# Side-chain replacements in a minibinder against a DUF3168 protein

The target was a DUF3168 domain-containing protein from Candidatus Mesenet, and the sequence used may represent a single domain of it. Its site consisted mainly of strands and adjoining loops, with a small contribution from a helix. All structures and binding effects were computed, and none was measured experimentally.

Target sequence: MSSISKILSELHNTVLKSLKEDSNIKNCIASIYDHLPKNPSLPYISMRIVDYQEISLMPESVLKAKLVFGIYSFHMQSLFEIMENVGKVVSSLNFKHLDYKAVLLNNGTAGQHDDVLYALMNFNILLKEKCDRI

Starting binder, 84 residues: MRRRNVSFSFDKRNLRGEVEEIVEEIRREDPGFFREAISVLSSGAASEDPAFLEAMEDVRKEFGFLISTEQLIDVFLLYLLLNS

Predicted complex (target, then binder):
Amino acid sequence: MSSISKILSELHNTVLKSLKEDSNIKNCIASIYDHLPKNPSLPYISMRIVDYQEISLMPESVLKAKLVFGIYSFHMQSLFEIMENVGKVVSSLNFKHLDYKAVLLNNGTAGQHDDVLYALMNFNILLKEKCDRI
Amino acid sequence: MRRRNVSFSFDKRNLRGEVEEIVEEIRREDPGFFREAISVLSSGAASEDPAFLEAMEDVRKEFGFLISTEQLIDVFLLYLLLNS
């Protein structure tokens, strides 16, 4: 396996790029953040890799990562639309060097802070280096 | 009860062999659930809906696996990832 940092970097960059390029996401959000600014523009998505674990399957290794999306909006319909589109993007990621499987966990939360509605979507993602199938 | 009491750990050296053994046992003994689990988990991002989680928990109990339901789902995902 490549170094853990290289795999996490490709995960981060691929997810961020896929969200930014998705036409449905672009139509329903103002911004995507991997680091939250002081005054974020709503509606927005924040993304963060919160946990990772290497699983050795000799001769191969798999990295299990937990990826959390925060979705923030003034309006409930916008919030649900963004959640649906995030799920679709994660289900169709195209990595340059990795194969993956992901699961949306049944432990997401939703709520409100002041006049901002939010939802958290938690994914477990298993990542393995491609075997040069071309 | 005549359920198999199997204890194993993801920390063992031959985890690949254990993943294959678990999934193949389920395939032999409950081929309907095997096909359902593969169908649900083969998409790029599956969802943990309550019915699927309940079915996975039922299989975990029936086979006497001492791993969590999340770990059993990981076993299926690893199986798919290694055999694709």

A script chose the replacements, and each design was built on, and compared with, the best design so far.

## The binder's N-terminal loop

The first design carried R13->P, at a binder loop position where arginine had no steady contact with the target. Once proline was introduced, the binder was predicted to bind more tightly, and the replacement was kept. P13 only grazed target M58, but binder F10 now packed against target I55. Proline restricts the backbone and may have held the loop in a shape suited to this surface.

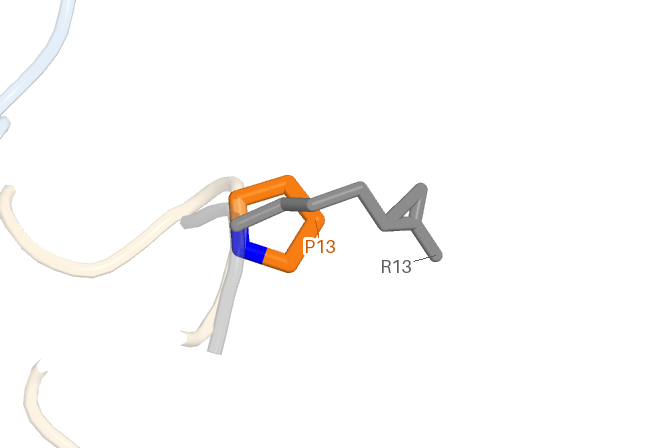
R13->P, with no target residue near enough to draw; close-ups show old side chains in gray, new ones in orange and target residues in blue. Throughout, dashed lines are the polar contacts of just the one model drawn; the text follows the consensus of the predictions, so the two can differ.

The next design combined L15->F, V19->F and L82->A. Binder L15 in the loop and L82 in helix 4 had both packed against target L57, while V19 in helix 1 had no steady contact. The computed effect on binding was unfavorable, and the set was discarded. F15 lay against target M58, F19 reached L57, and binder N14 gained a backbone hydrogen bond with target S56, but A82 lost contact. The new rings may not have compensated for the leucines around L57, although the three effects could not be separated.

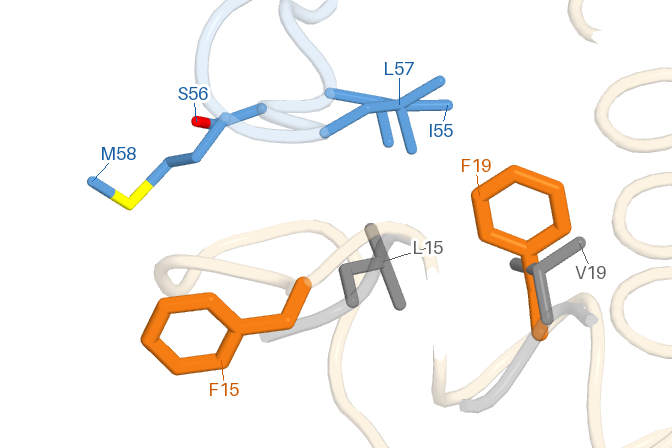
L15->F and V19->F beside target I55, S56, L57 and M58.

## Helix 4 and the binder's strand

E70->D shortened a helix 4 side chain that had formed a salt bridge with target K64 and a hydrogen bond with target N124. This binder was expected to bind less avidly than the best design so far and was not kept. D70 made neither contact. Aspartate retains the charge but is one methylene shorter, which suggested that reach mattered here.

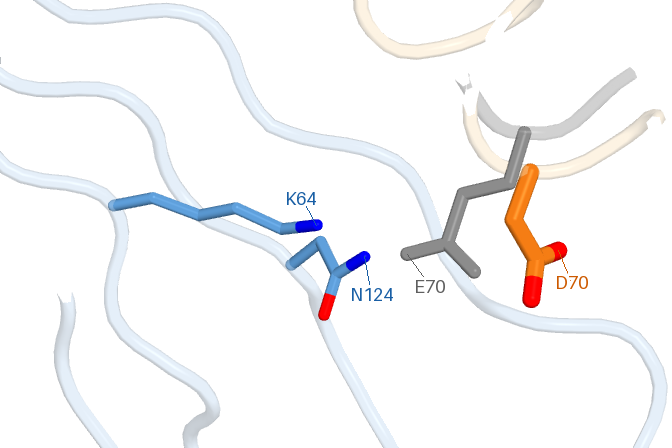
E70->D with target K64 and N124.

R16->K, A46->K and L77->F were made together. Binder R16 had packed on target L57 and formed a salt bridge with E60. A46, in the binder's strand, had made backbone hydrogen bonds with target A102 and L104, and L77 in helix 4 had rested on target K101, V103 and L126. The variant was dropped, with far weaker predicted binding. No reliable pose emerged. Larger side chains at 46 or 77 could have crowded the interface, but no single replacement could be blamed.

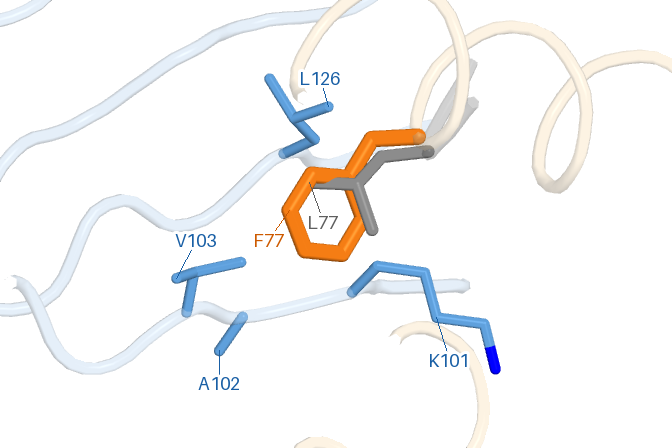
L77->F, superimposed on the earlier pose, with target K101, A102, V103 and L126.

S68->T altered a binder loop residue that had no steady target contact. Predicted binding was essentially unaffected, and serine was retained. Threonine likewise stayed clear of the target, so its extra methyl group apparently had nothing to engage.

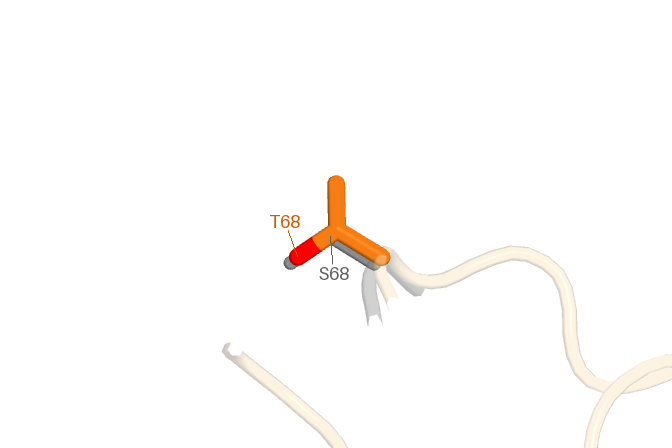
S68->T, with no target residue within drawing distance.

G44->L, A45->M and E48->T changed the binder's strand and its flanks. G44 had bonded backbone to backbone with target A102, and A45 had packed on target V90, S91 and A102. E48 had lain against target V103, L105 and N106, with hydrogen bonds to the L104 and N106 backbones. Given these replacements, the binder was judged likely to bind far worse, and they were rejected. The complex could not be modelled with confidence. Added bulk at 44 and 45 may have kept the backbones apart, though the change at 48 could also have contributed.

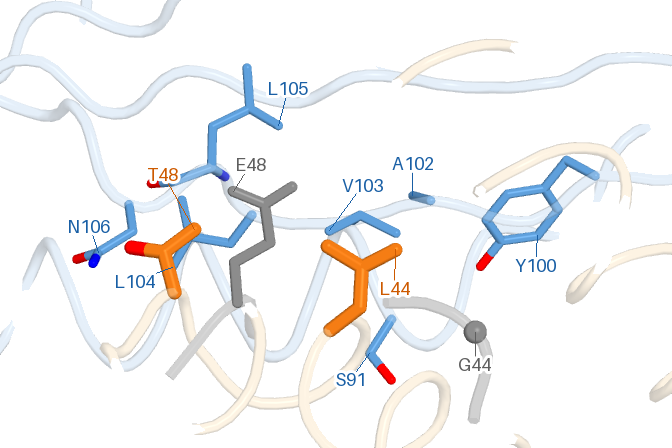
E48->T and G44->L, superimposed on the earlier pose, with target S91, Y100 and A102 to N106.

L78->Y replaced a helix 4 leucine that had packed on target V62 and L126. With tyrosine in place, the binder became far weaker in the prediction, so leucine stayed. The variant had no dependable pose. A large, rigid ring bearing a hydroxyl group was probably a poor fit for this aliphatic patch.

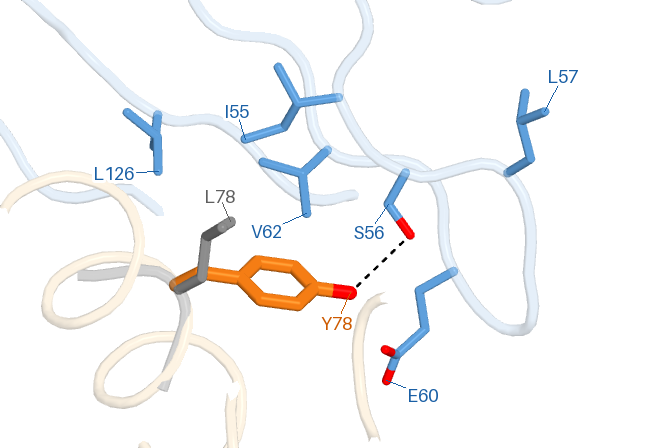
L78->Y among target I55, S56, L57, E60, V62 and L126.

Another design combined F10->W, L41->Q and E48->Y. Binder F10 had packed on target I55, L41 in helix 2 had brushed target K101 and V103, and E48 had engaged target V103 to N106. The modelled effect was strongly unfavorable, and none was retained. W10 still met I55 and Q41 grazed K101 and A102, but the pose shifted, placing Y48 on target G87, K88 and L104. Binder S42 and G44 lost their hydrogen bonds to target K101 and A102, and A45 left target V90. Disturbed strand pairing was a plausible cause.

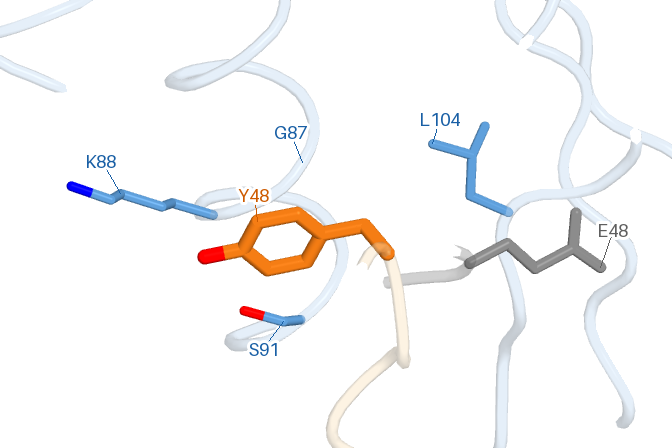
E48->Y, with the old binder superimposed on the new pose, beside target G87, K88, S91 and L104.

## Around target L57 and the binder's termini

L82->M exchanged the helix 4 leucine that had packed on target L57. The binder was expected to bind about as avidly as the best design so far, and the change was not adopted. M82 kept the L57 contact, as suited a hydrophobic residue of similar size. Binder R16 gained a hydrogen bond to the L57 backbone, and binder L78 and L80 packed on target I55 and K101, respectively, without evident benefit.

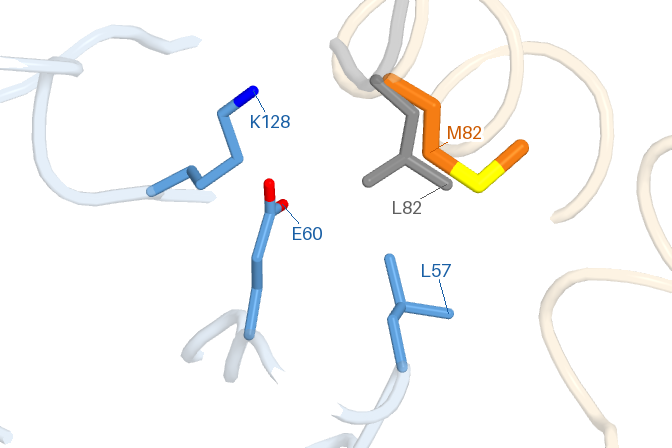
L82->M with target L57, E60 and K128.

L15->V, E25->L and L82->M were then combined. Binder L15 and L82 had both touched target L57, whereas E25 in helix 1 had no steady contact. Predicted binding was stronger, and all three were carried forward. V15 and binder P13 formed backbone hydrogen bonds with target S56, binder N14 packed on target M58, and R16 bonded to the L57 backbone. M82 stayed on L57, and L25 made no steady contact. Valine favors an extended backbone and may have aligned the loop with the target strand. Because L82->M alone had been neutral, the gain probably required L15->V, E25->L or both.

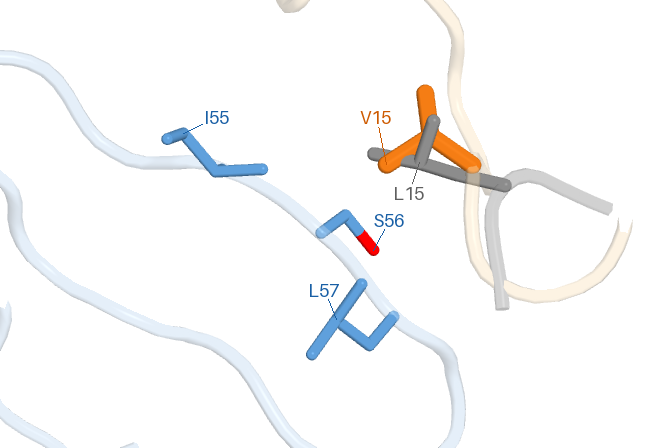
L15->V beside target I55, S56 and L57.

R2->K changed a residue near the binder's N terminus that had no steady target contact. Computed binding was about the same, and arginine remained. Lysine preserved the charge and was equally uninvolved in the interface.

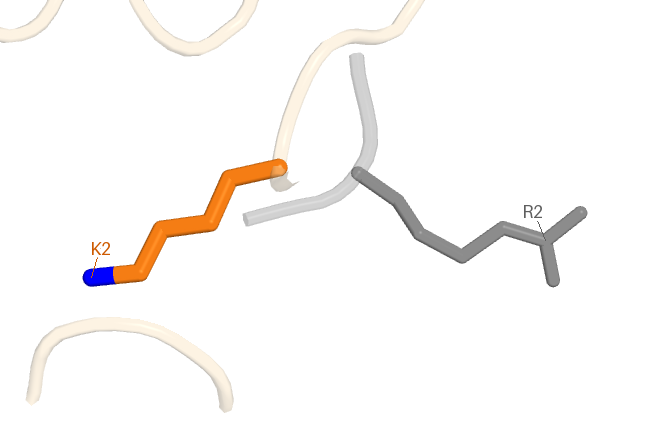
R2->K, with no target residue close enough to show.

R2->K was next joined by E21->A and L80->I. Neither binder R2 nor E21 in helix 1 had steadily touched the target, while L80 in helix 4 had packed on target K101. This binder was judged likely to bind far worse and was set aside. No trustworthy pose was obtained. As R2->K alone had been neutral, suspicion fell on the other two replacements, particularly the one at the interface.

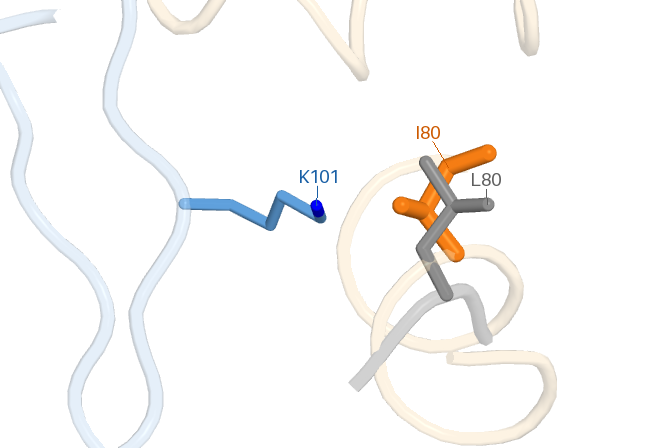
L80->I, superimposed on the earlier pose, with target K101.

## The polar contacts and rim of the interface

One design carried P13->H, E70->R and I73->W. The backbone of binder P13 had bonded to target S56. E70 now had salt bridges with target K64 and K66 besides its hydrogen bond to N124, and I73 in helix 4 had grazed target V103. With these introduced, the binder became much weaker in the model and was discarded. None of the new residues held a steady contact, and binder R16, A45 and E48 lost contacts with target M58, A102 and V103, respectively. Arginine facing two lysines was probably repelled, although the lost proline and bulky tryptophan may also have mattered.

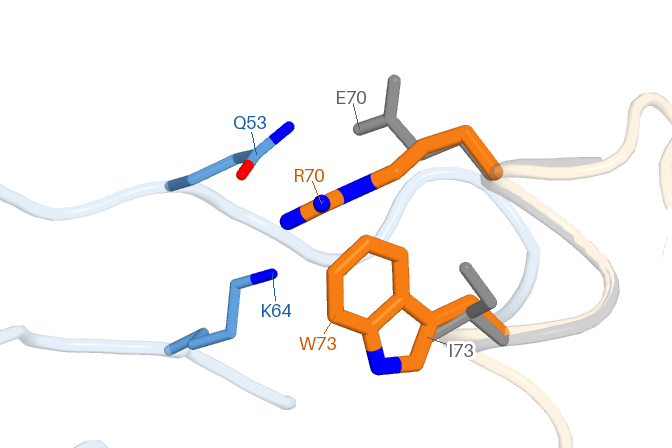
E70->R and I73->W, with the old binder superimposed on the new pose, near target Q53 and K64.

E48->H, E70->I and L78->V followed. Binder E48 had packed on target V103 and L105 and bonded to the L104 and N106 backbones. E70 had engaged target K64, K66 and N124, and L78 had covered target I55, V62 and L126. The predicted effect was highly unfavorable, and the set was not kept. H48 packed on target L104 and N106, I70 on L105, and V78 on L57. Binder D11 gained a hydrogen bond to target Q53, while R16 lost its bond to M58. The new packing apparently did not make up for the lost salt bridges, hydrogen bonds and leucine contacts.

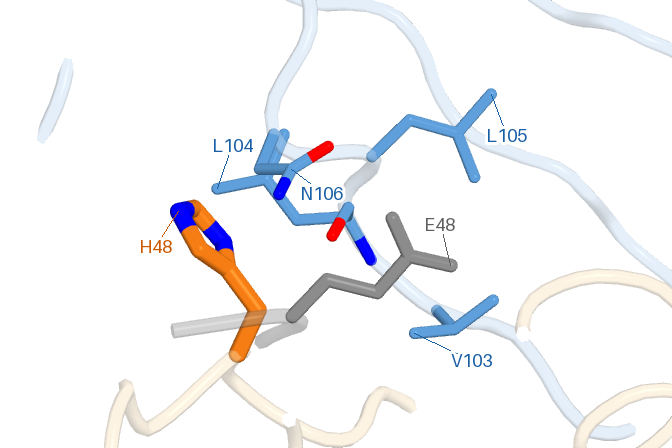
E48->H with target V103, L104, L105 and N106.

F10->W and E48->Y were next paired with S42->E. Binder F10 had rested on target I55, the backbone of S42 in helix 2 had bonded to target K101, and E48 had engaged target V103 to N106. The binder was expected to bind less avidly than the best design so far and was not adopted. W10 packed on target Q53 and I55, and Y48 on V103, L105 and N106, while E42 merely brushed K101. Loss of the hydrogen bonds at 42 and 48 may have outweighed the aromatic packing.

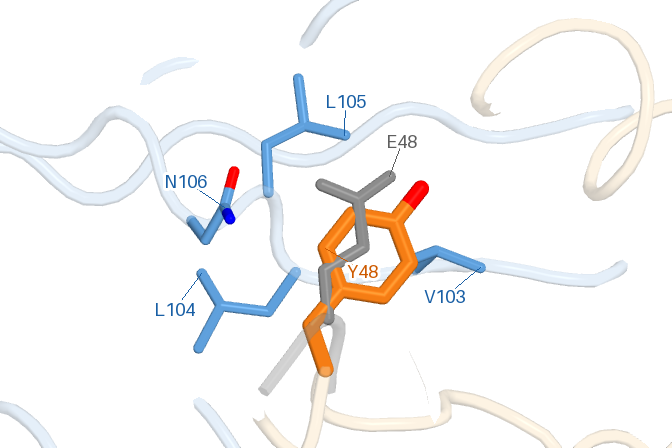
E48->Y alongside target V103, L104, L105 and N106.

L80->I was made alone, at the helix 4 position that had packed on target K101. Predicted binding was far weaker, and the variant was dropped. It yielded no reliable pose, so this replacement was sufficient to account for the earlier result with R2->K and E21->A. Isoleucine branches next to the backbone and may have disturbed the helix or its packing, though the one lost contact hardly explained so large an effect.

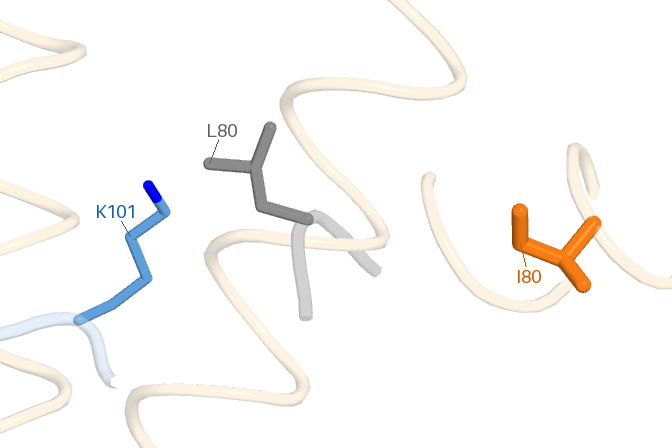
L80->I alone, superimposed on the earlier pose, beside target K101.

R16->K, S47->D and L81->I were combined. Binder R16 had packed on target L57, bonded to the L57 and M58 backbones and paired with E60. S47 in the strand had grazed target L104. L81 in helix 4 had packed on target V62, D99, Y100, K101, L126 and K128. Modelled binding suffered greatly, and none was carried forward. K16 kept only the L57 packing, and D47 still grazed L104. I81 retained a backbone bond to K128 and gained L127 but left V62, D99 and K101. Binder residues 13 to 15 lost their hold on target S56 and M58, with V15 packing on L57 instead. Lysine probably could not reproduce arginine's hydrogen-bond network, although its share of the loss was not isolated.

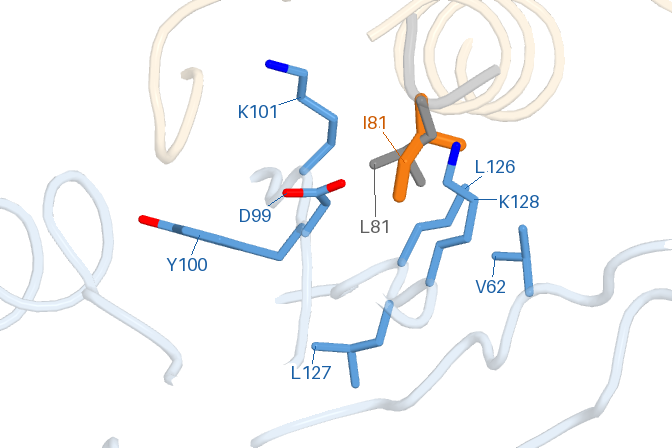
L81->I among target V62, D99, Y100, K101, L126, L127 and K128.

S47->K lengthened the binder strand residue that had only lightly touched target L104. Given lysine, the binder was judged likely to bind far worse, so serine stayed. No convincing pose was found. Serine's slight contact did not explain this, but a long, charged side chain may have been hard to accommodate beside the paired strands.

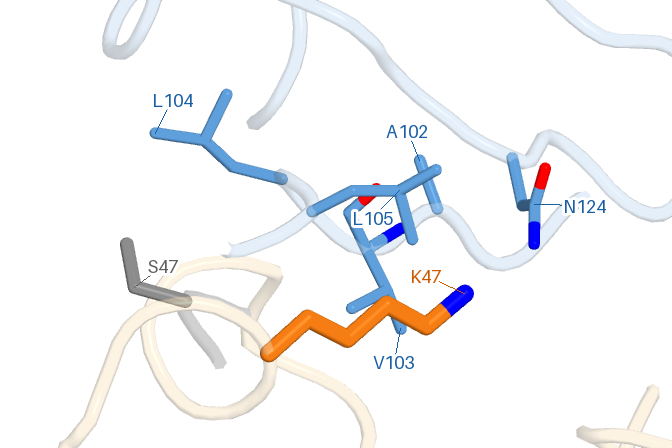
S47->K, superimposed on the earlier pose, with target A102 to L105 and N124.

D11->G removed a side chain in the binder's N-terminal loop that had no steady target contact. Once glycine was introduced, predicted binding weakened, and the change was rejected. G11 also made no steady contact. Binder P13 and V15 lost their bonds to target S56, N14 left target M58, and V15 packed on L57 instead. Glycine's flexibility may have loosened the loop.

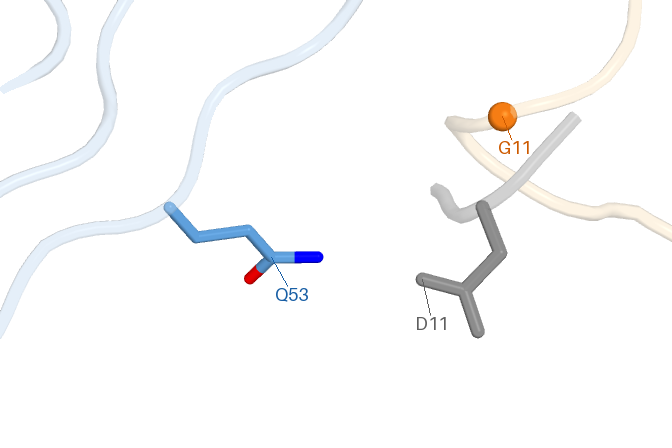
D11->G near target Q53.

## The interface as a whole

The best design overall carried R13->P, L15->V, E25->L and L82->M. It was predicted to bind better than the starting binder, and its interface was modelled with confidence.

Final binder: MRRRNVSFSFDKPNVRGEVEEIVELIRREDPGFFREAISVLSSGAASEDPAFLEAMEDVRKEFGFLISTEQLIDVFLLYLLMNS

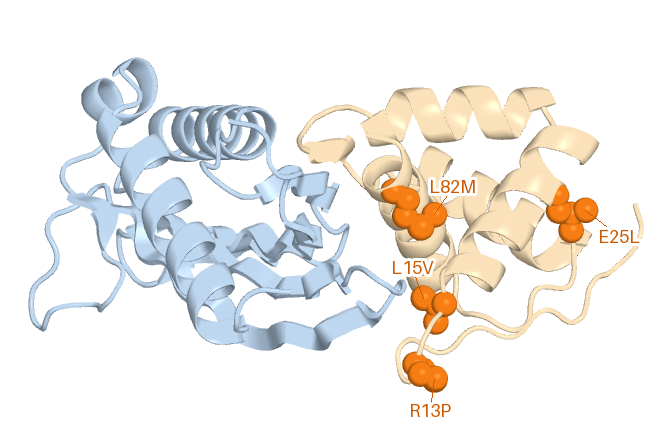
The final complex, with the target in pale blue, the binder in pale orange and side chains that differ from the start as orange spheres.

The predictions favored a binder that paired its backbone with two stretches of the target. Binder G44, A46 and E48 bonded to target A102, L104 and N106, with A45 against V90 and S91, and designs that enlarged residues 44 to 47 fared poorly. Along target I55 to E60, the favored loop had F10 on I55, proline at 13, valine at 15 and R16 reaching the target backbone and E60, with aspartate preferred to glycine at 11.

In helix 4, the predictions favored leucines at 77, 78, 80 and 81 over the surface formed by target I55, V62, K101, V103 and L126, and either leucine or methionine at 82 against L57. Glutamate at 70, alongside D74, suited the target's K64 and K66. The clearest replacements to avoid, each tested alone, were aspartate at 70, tyrosine at 78, isoleucine at 80, lysine at 47 and glycine at 11. Conservative changes at binder positions 2 and 68 made little predicted difference.